The starting design was an antibody Fv modelled against a DksA C4-type domain-containing protein from Streptomyces. It sat across a helix and the loops leading to the target's C-terminus.

Target: MSDMPSHLDLLRFLERVQLQQLDQTRRWIAAEEARQAEIAARQPPPPPPDWVITAGRGPALPGTAGARTVHVGGCGMAHGTSRPVTRDQALRAITVEDVPPCQYCRPDSELGVLD

Starting design: VH: EVQLVESGGGLVQPGGSLRLSCAASGFTSFPLRINWVRQAPGKGLEWVGEITKSGDSVTTHYAESVKGRFTISRDDSKNSLYLQMNSLKTEDTAVYYCARTIGIRLPSGSYIYILGPWGQGTTVTVSS VL: DIVMTQTPLSLSVTPGQPASISCKSSQSLVDSDGNTFLNWVLQKPGQSPQRLIYEGSNRYSGVPDRFSGSGSGTDFTLKISRVEAEDVGVYYCMQLYGLPTFGQGTKLEIK

Predicted starting complex, target first:
């Protein structure tokens, strides 16, 4: 039969148990952090912008270089440099700035312009 | 570039008639709502009338001062609208402008209207 | 018909000074959704009218930011923070709530 443990032996045993529990908790935290990182990495790509304005490359003809056109986001006719815009910016471009809407995707109809 | 160009102004005697034209160019489609606005010499702007197209329906409205004497029409094949002025009076002497109004249906379902482009004007003189 | 009343009818301003033009309508120009049907138009000497402000406070393309519109209901104001020589002309308020009507115009001149 083993002898009775001293008070110091009991305190040292308790310390080992608490350190093991702390280590277990730290492993659970690390696993949870890894799981959250995996979930974030699997987030779907952001959807395309709803609206874009393109600056065309400009034809060779003078006076048409840099002409802007408004498109619905994802329009296949949106060639050249494009920038995403808000609904209000697209609407202002068509109605206030007289930027032509794309004939193919018809952002003017999608924006509620009555023409 | 978008453009509205008025034509057909001139000198006419009281009781006479004259037809003004407003030619639209540079628009993706012919505007659905166009106004005639006039300005007598040295005076302010006065709305004369409007023509609006909704689907196949065409609607016109006129200021009381010209109702029954003036008629607005449109010819979509020529991208033009017309102001037929009959029984002209000296007080009809003015510069006549056409001006687009842009209608917008908002996501809320309400409609708003804002000013579009103006033309350069054509002068009508009604004098003996 | 909606009556539009402008004050003052004439305004003479030293260059660089502010200007303020009031427009009052005979009925509210704001609909139940809060849309405002008040517009401002400028006619420079010898020119056709040009668009300045739509829906009470929004500037058209090419309008300098020294122009600002404000107001609601029946009371509207056009402010020019620093008047320049190119601002000379006649300013009209115009409503598109009903059949269009204009204010009498405010002639802006440089002292």
């Amino acid at each position: 039969m083993s002898d009775m443990p001293s008070h110091l032996d009991l305190l040292r045993f308790l310390e080992r148990v608490q350190l093991q529990q702390l280590d277990q908790t730290r492993r659970w935290i690390a696993a949870e952090e890894a799981r959250q990182a995996e979930i974030a990495a699997r987030q779907p790509p952001p959807p395309p912008p709803d609206w874009v304005i393109t600056a065309g490359r400009g034809p060779a003809l003078p006076g048409t270089a840099g002409a802007r056109t408004v498109h619905v986001g994802g329009c296949g006719m949106a060639h050249g440099t494009s920038r995403p815009v808000t609904r209000d910016q697209a609407l202002r471009a068509i109605t206030v700035e007289d930027v032509p809407p794309c004939q193919y995707c018809r952002p003017d109809s999608e924006l509620g312009v009555l023409d | 570039e978008v453009q509205l160009v008025e034509s057909g102004g001139g000198l006419v005697q009281p009781g006479g008639s004259l037809r003004l034209s407003c030619a639209a160019s540079g628009f993706t489609s012919f505007p659905l709502r166009i106004n005639w606005v006039r300005q007598a010499p040295g005076k302010g702007l006065e709305w004369v009338g409007e023509i609006t197209k909704s689907g196949d329906s065409v609607t016109t409205h006129y200021a009381e001062s010209v109702k029954g004497r003036f008629t607005i029409s449109r010819d979509d094949s020529k991208n033009s609208l017309y102001l037929q002025m009959n029984s002209l009076k000296t007080e009809d002497t003015a510069v006549y402008y056409c001006a687009r109004t842009i209608g917008i249906r908002l996501p809320s379902g309400s409609y708003i209207y804002i000013l579009g482009p103006w033309g350069q004007g054509t002068t009508v003189t009604v004098s003996s | 018909d909606i009556v539009m009343t402008q004050t003052p009818l004439s305004l003479s301003v030293t260059p660089g000074q502010p200007a303020s033009i009031s427009c009052k309508s005979s009925q509210s120009l704001v609909d139940s959704d809060g849309n405002t049907f008040l517009n401002w138009v400028l006619q420079k000497p010898g020119q056709s009218p040009q668009r300045l402000i739509y829906e009470g406070s929004n500037r058209y393309s090419g309008v300098p930011d020294r122009f600002s519109g404000s107001g609601s209901g029946t009371d509207f104001t056009l402010k020019i923070s620093r008047v320049e020589a190119e601002d000379v002309g006649v300013y009209y308020c115009m409503q598109l709530y009903g059949l269009p009507t204009f204010g009498q115009g405010t002639k802006l001149e440089i002292k």

All structures and effects described here are computational predictions, untested by experiment. Residues are numbered sequentially along each chain rather than by an antibody scheme. H: and L: mark the heavy and light chains, and unprefixed residues belong to the target.

CDR-H3 ran alongside the target's tail, with backbone hydrogen bonds from H:Gly103 to Leu114 and from H:Arg105 to Gly112. It also reached the helix, where H:Ile102 and H:Ile104 rested against Thr95. CDR-H1 touched Gln103 and the tip of the tail, while the light chain met the target between Arg92 and Asp98.

## Mutant 1: H:R105Y

The CDR-H3 substitution H:R105Y was predicted to diminish binding. Arginine had hydrogen-bonded to Gly112 through its backbone, which tyrosine could in principle do too. The mutant could not be placed reliably on the target, so the cause remained unclear, and the starting sequence stayed as the working design.

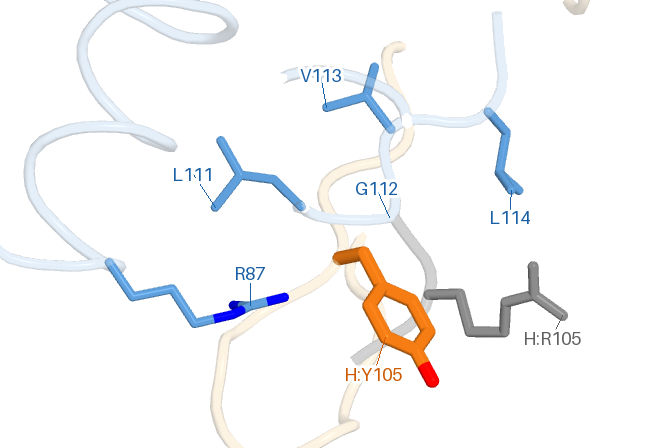
H:R105Y overlaid on the earlier design's pose, with the old side chain in gray, the new one in orange, and target residues Arg87, Leu111, Gly112, Val113 and Leu114 in blue. These views use one predicted model apiece and draw its polar contacts as dashes; the description keeps to bonds found in a majority of the models.

## Mutant 2: H:Y111I

With H:Y111I, also in CDR-H3, predicted binding was much stronger. Both side chains lay against Leu114, although H:Leu32 lost its own contact with that residue in the mutant. A compact, branched hydrocarbon may fit the target leucine better than a broad ring bearing a hydroxyl. This became the working design.

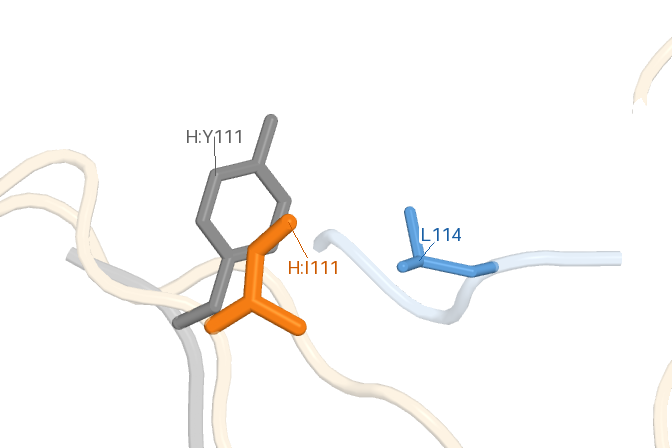
H:Y111I beside target Leu114.

## Mutant 3: H:T28S + H:L32R

The CDR-H1 pair H:T28S + H:L32R left predicted binding about the same and was not kept. In the working design, H:Thr28 touched Pro101 and Gln103 and hydrogen-bonded to the Pro101 backbone. Serine retained only the packing against Pro101. Meanwhile, H:Arg32 reached both Leu114 and Asp115, where leucine had met only Asp115. The loss and gain may have offset each other.

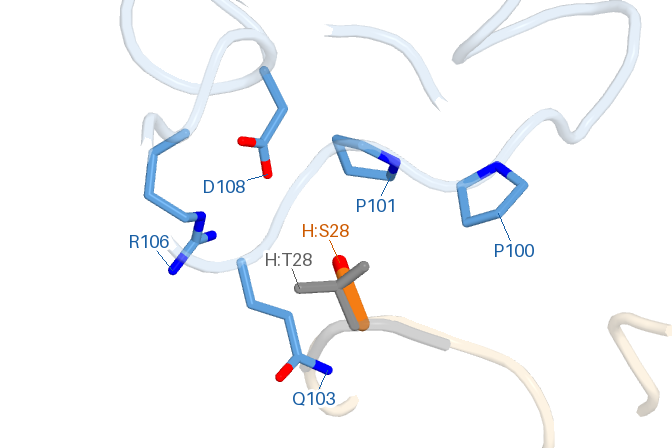
H:T28S with target Pro100, Pro101, Gln103, Arg106 and Asp108.

## Mutant 4: H:G103A

Adding a methyl group in CDR-H3 through H:G103A gave weaker predicted binding. Alanine preserved the backbone hydrogen bond to Leu114 and added packing against it, so lost contacts did not explain the result. Glycine probably allowed a close approach or backbone shape that even a small side chain strained, and it stayed.

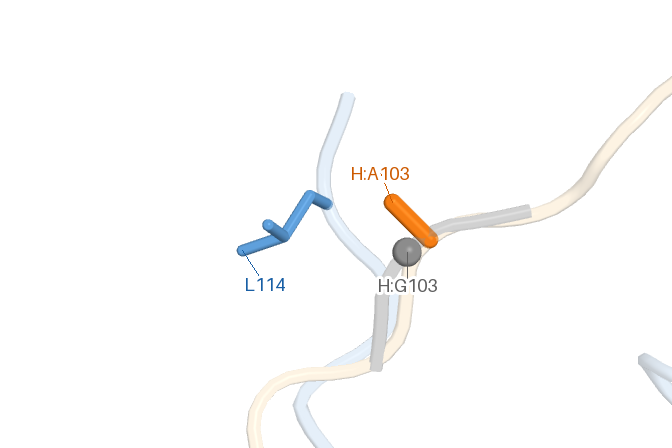
H:G103A next to target Leu114.

## Mutant 5: L:S61R

In CDR-L2, L:S61R was predicted to diminish binding and was set aside. Arginine kept serine's contact with Glu97 and added a hydrogen bond to its backbone, while H:Arg100 gained packing against Asp115. However, the new positive charge lay near the target's Arg68, and repulsion may have outweighed those gains.

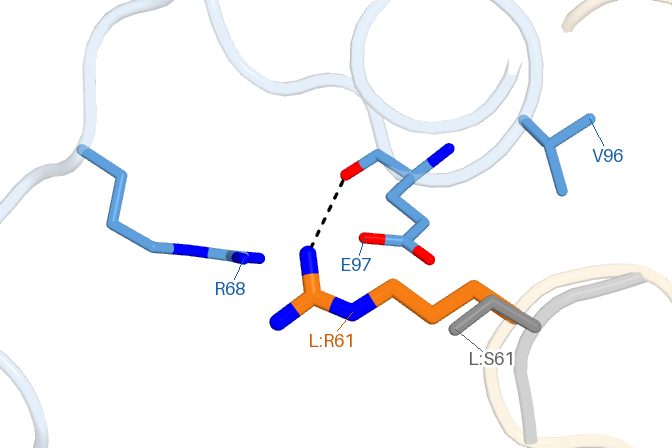
L:S61R with target Arg68, Val96 and Glu97.

## Mutant 6: H:G103N

Predicted binding was far weaker with H:G103N, so glycine remained. Like alanine, asparagine retained the backbone hydrogen bond and pressed against Leu114. The heavier penalty suggested that a larger, polar side chain was harder still to accommodate beside this nonpolar residue.

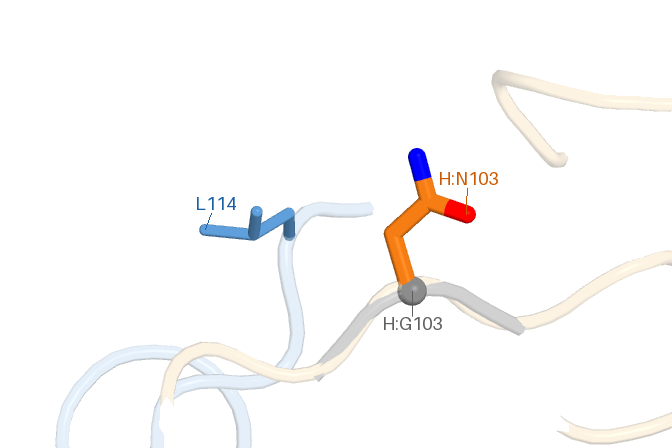
H:G103N next to target Leu114.

## Mutant 7: H:S57T

H:S57T, in CDR-H2, made no appreciable difference to predicted binding. Neither serine nor threonine engaged the target consistently, so the extra methyl group presumably had little to act on. The working design was unchanged.

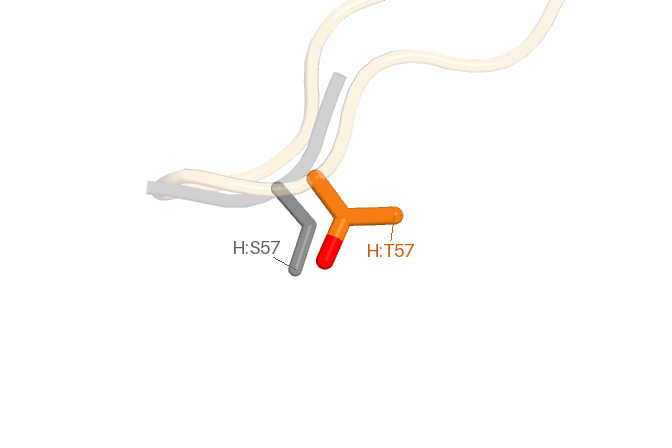
H:S57T, with no target residue near enough to show.

## Mutant 8: H:P31S + H:R105Y

Combining H:P31S + H:R105Y was predicted to diminish binding. In CDR-H1, serine settled against Asp115, which proline had only grazed. H:Tyr105 kept arginine's backbone hydrogen bond and packing with Gly112.

The antibody also shifted on the target. H:Glu1 gained a salt bridge to Arg68, and H:Val2 gained a backbone hydrogen bond to Asp98 and contact with Pro100. In exchange, H:Pro107 left Arg87 and L:Ser61 left Glu97. The tyrosine was a plausible cause, having fared poorly alone, but serine's contribution could not be separated. Neither was kept.

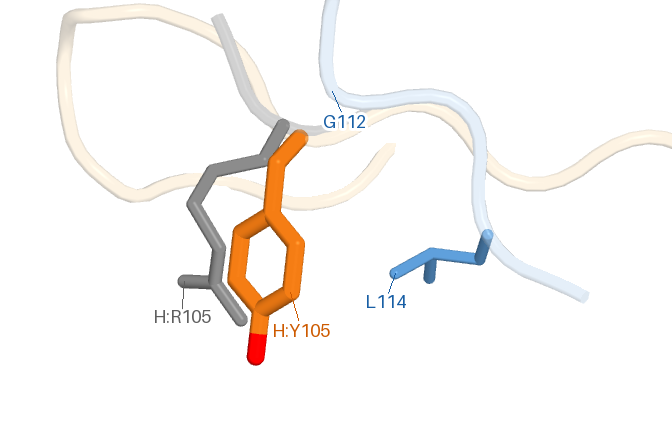
H:R105Y with target Gly112 and Leu114.

## Mutant 9: H:T28M + H:L32Q

Together, H:T28M + H:L32Q were predicted to boost binding, and both entered the working design. Methionine stayed against Pro101 but gave up threonine's hydrogen bond and, in this model, its Gln103 contact. Glutamine touched Leu114 as well as Asp115. Elsewhere, the salt bridge between H:Arg100 and Asp115 disappeared.

A flexible, nonpolar methionine may suit the proline ring, and a polar amide may suit the acidic end of the tail. Still, the serine and arginine pair had made similar contacts without a benefit, so contacts alone did not explain the gain, and neither substitution could be credited separately.

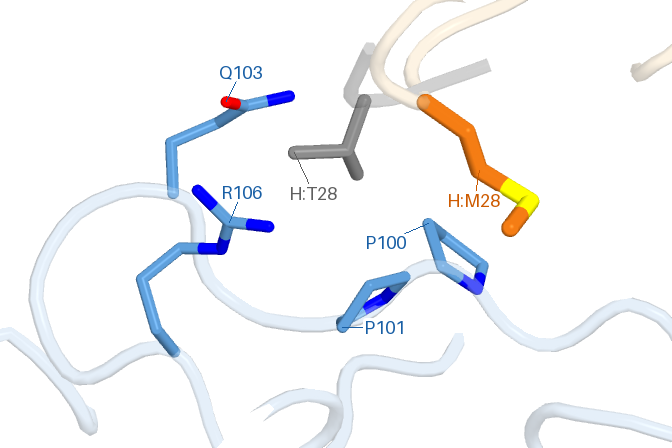
H:T28M with target Pro100, Pro101, Gln103 and Arg106.

## Mutant 10: L:Y54R

The framework substitution L:Y54R led to weaker predicted binding and was dropped. Tyrosine had hydrogen-bonded to Arg92 while leaning on Val96. Arginine kept the valine contact but replaced the hydrogen bond with a positive charge near Arg92. The backbone hydrogen bond from L:Arg59 to Arg92 also vanished, consistent with repulsion disturbing this patch.

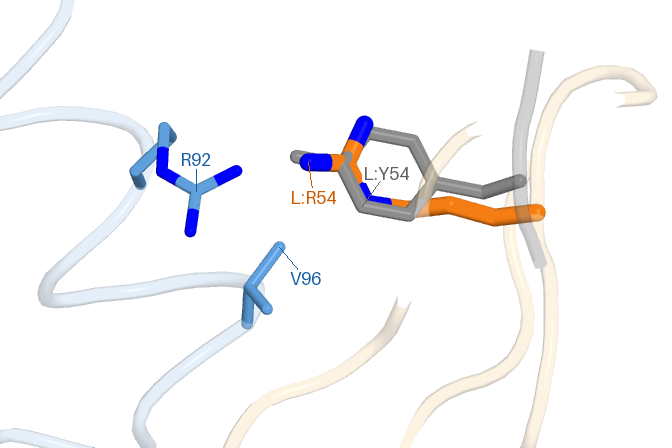
L:Y54R with target Arg92 and Val96.

## Mutant 11: H:G103L

H:G103L was predicted to diminish binding sharply. Where glycine had bonded to the Leu114 backbone, the leucine mutant yielded no dependable binding arrangement. Taken with alanine and asparagine, this suggested that the position had little room for any side chain. Glycine was retained.

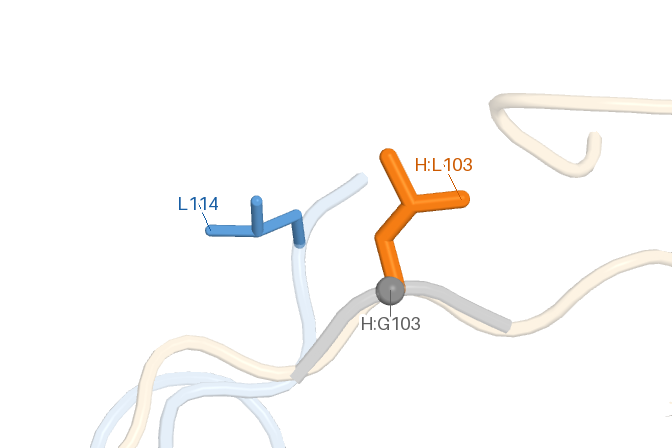
H:G103L with target Leu114.

## Mutant 12: H:I111M

Predicted binding became weaker with H:I111M, and isoleucine stayed. Methionine lay against Leu114, just as isoleucine and tyrosine had. The difference probably came from shape: a short, branched side chain may fit more snugly and lose less freedom on binding than a long, flexible one.

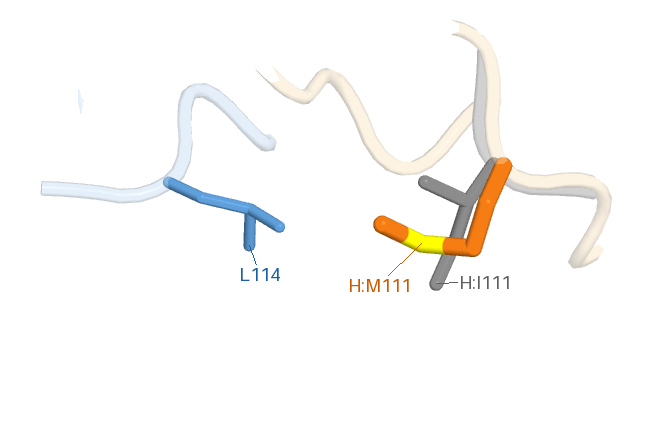
H:I111M beside target Leu114.

## Mutant 13: H:I114R

Near the end of CDR-H3, H:I114R produced stronger predicted binding and joined the working design. Isoleucine had only brushed Thr95 and Val96, whereas arginine formed a hydrogen bond to Thr95. Its long reach and hydrogen-donating tip apparently turned a marginal position into a useful contact with the helix.

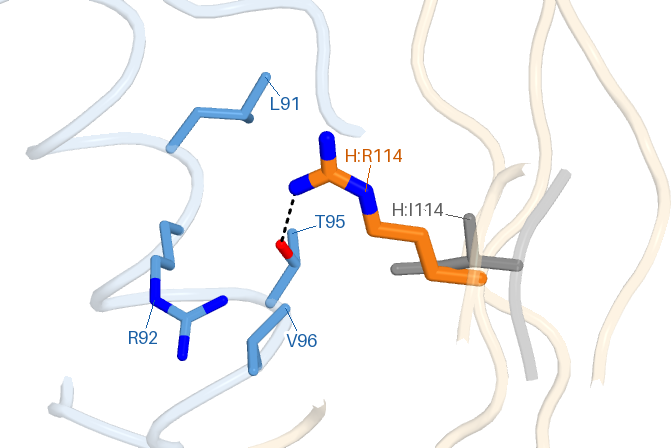
H:I114R with target Leu91, Arg92, Thr95 and Val96.

## Mutant 14: H:R114S

Shortening that side chain with H:R114S made predicted binding far weaker, so arginine stayed. The mutant had no trustworthy placement from which to read contacts. Serine was probably too short to reproduce the hydrogen bond to Thr95, and it also lacked isoleucine's bulk.

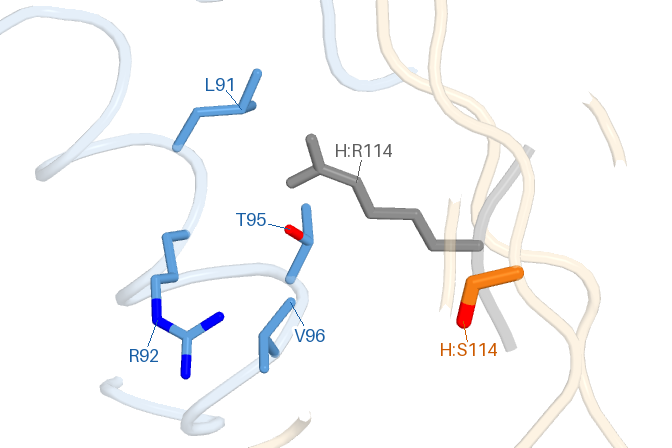
H:R114S overlaid on the earlier design's pose, with target Leu91, Arg92, Thr95 and Val96.

## Mutant 15: L:Y60A

Predicted binding was essentially unchanged by L:Y60A in CDR-L2. Tyrosine had rested on Val96, while alanine merely skimmed Arg92 and Val96. H:Arg114 picked up packing against Leu91, which may have compensated, or the ring may have contributed little to begin with. The substitution was not carried forward.

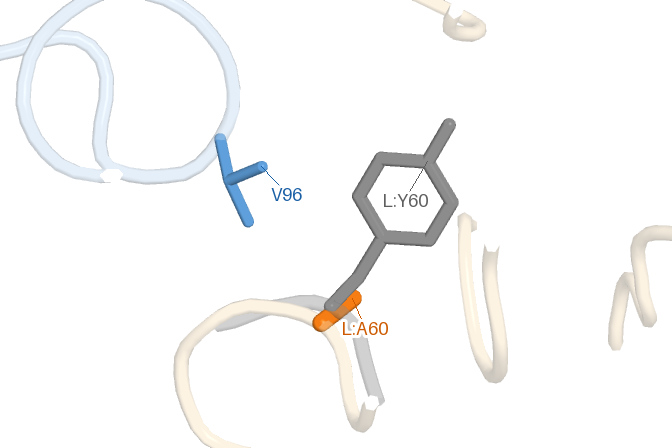
L:Y60A near target Val96.

## The resulting design

The best design overall was mutant 13, carrying H:T28M + H:L32Q + H:Y111I + H:I114R. Its predicted binding was much stronger than that of the starting design, though its interface was modelled with only moderate confidence.

Final design: VH: EVQLVESGGGLVQPGGSLRLSCAASGFMSFPQRINWVRQAPGKGLEWVGEITKSGDSVTTHYAESVKGRFTISRDDSKNSLYLQMNSLKTEDTAVYYCARTIGIRLPSGSIIYRLGPWGQGTTVTVSS VL: DIVMTQTPLSLSVTPGQPASISCKSSQSLVDSDGNTFLNWVLQKPGQSPQRLIYEGSNRYSGVPDRFSGSGSGTDFTLKISRVEAEDVGVYYCMQLYGLPTFGQGTKLEIK

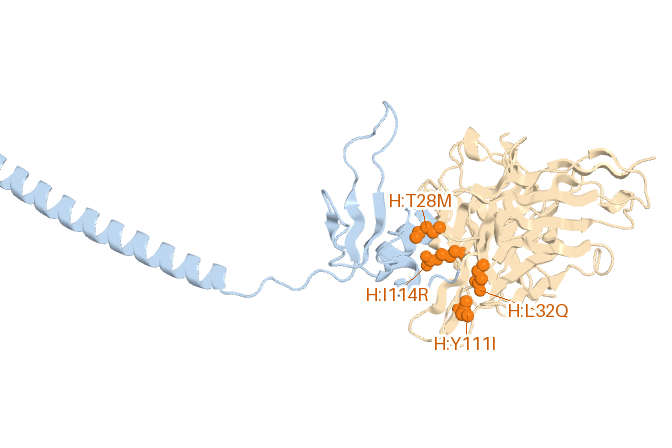
The whole final complex, with the target in pale blue, the binder in pale orange and side chains that differ from the start as orange spheres.

## What this target wants

Along the target's tail, the predictions favored close backbone pairing supported by compact hydrophobic packing. That meant glycine at H:103 opposite Leu114, arginine rather than tyrosine at H:105 opposite Gly112, and isoleucine rather than tyrosine or methionine at H:111. In CDR-H1, they favored H:Met28 and H:Gln32 as a pair. In the final model, the methionine lay against Pro101, Gln103 and Arg106, and the glutamine against Leu114 and Asp115.

On the helix, the favored arrangement combined nonpolar packing from H:Ile102, H:Ile104 and H:Pro107 with a long hydrogen-bond donor, H:Arg114, reaching Thr95. The uncharged L:Tyr54 partnered Arg92, and L:Arg51 formed a salt bridge with nearby Asp98. The ring of L:Tyr60 appeared dispensable.

The predictions argued against adding a side chain at H:103, shortening H:114 to serine, or placing positive charge at L:54 or L:61, close to the target's Arg92 and Arg68.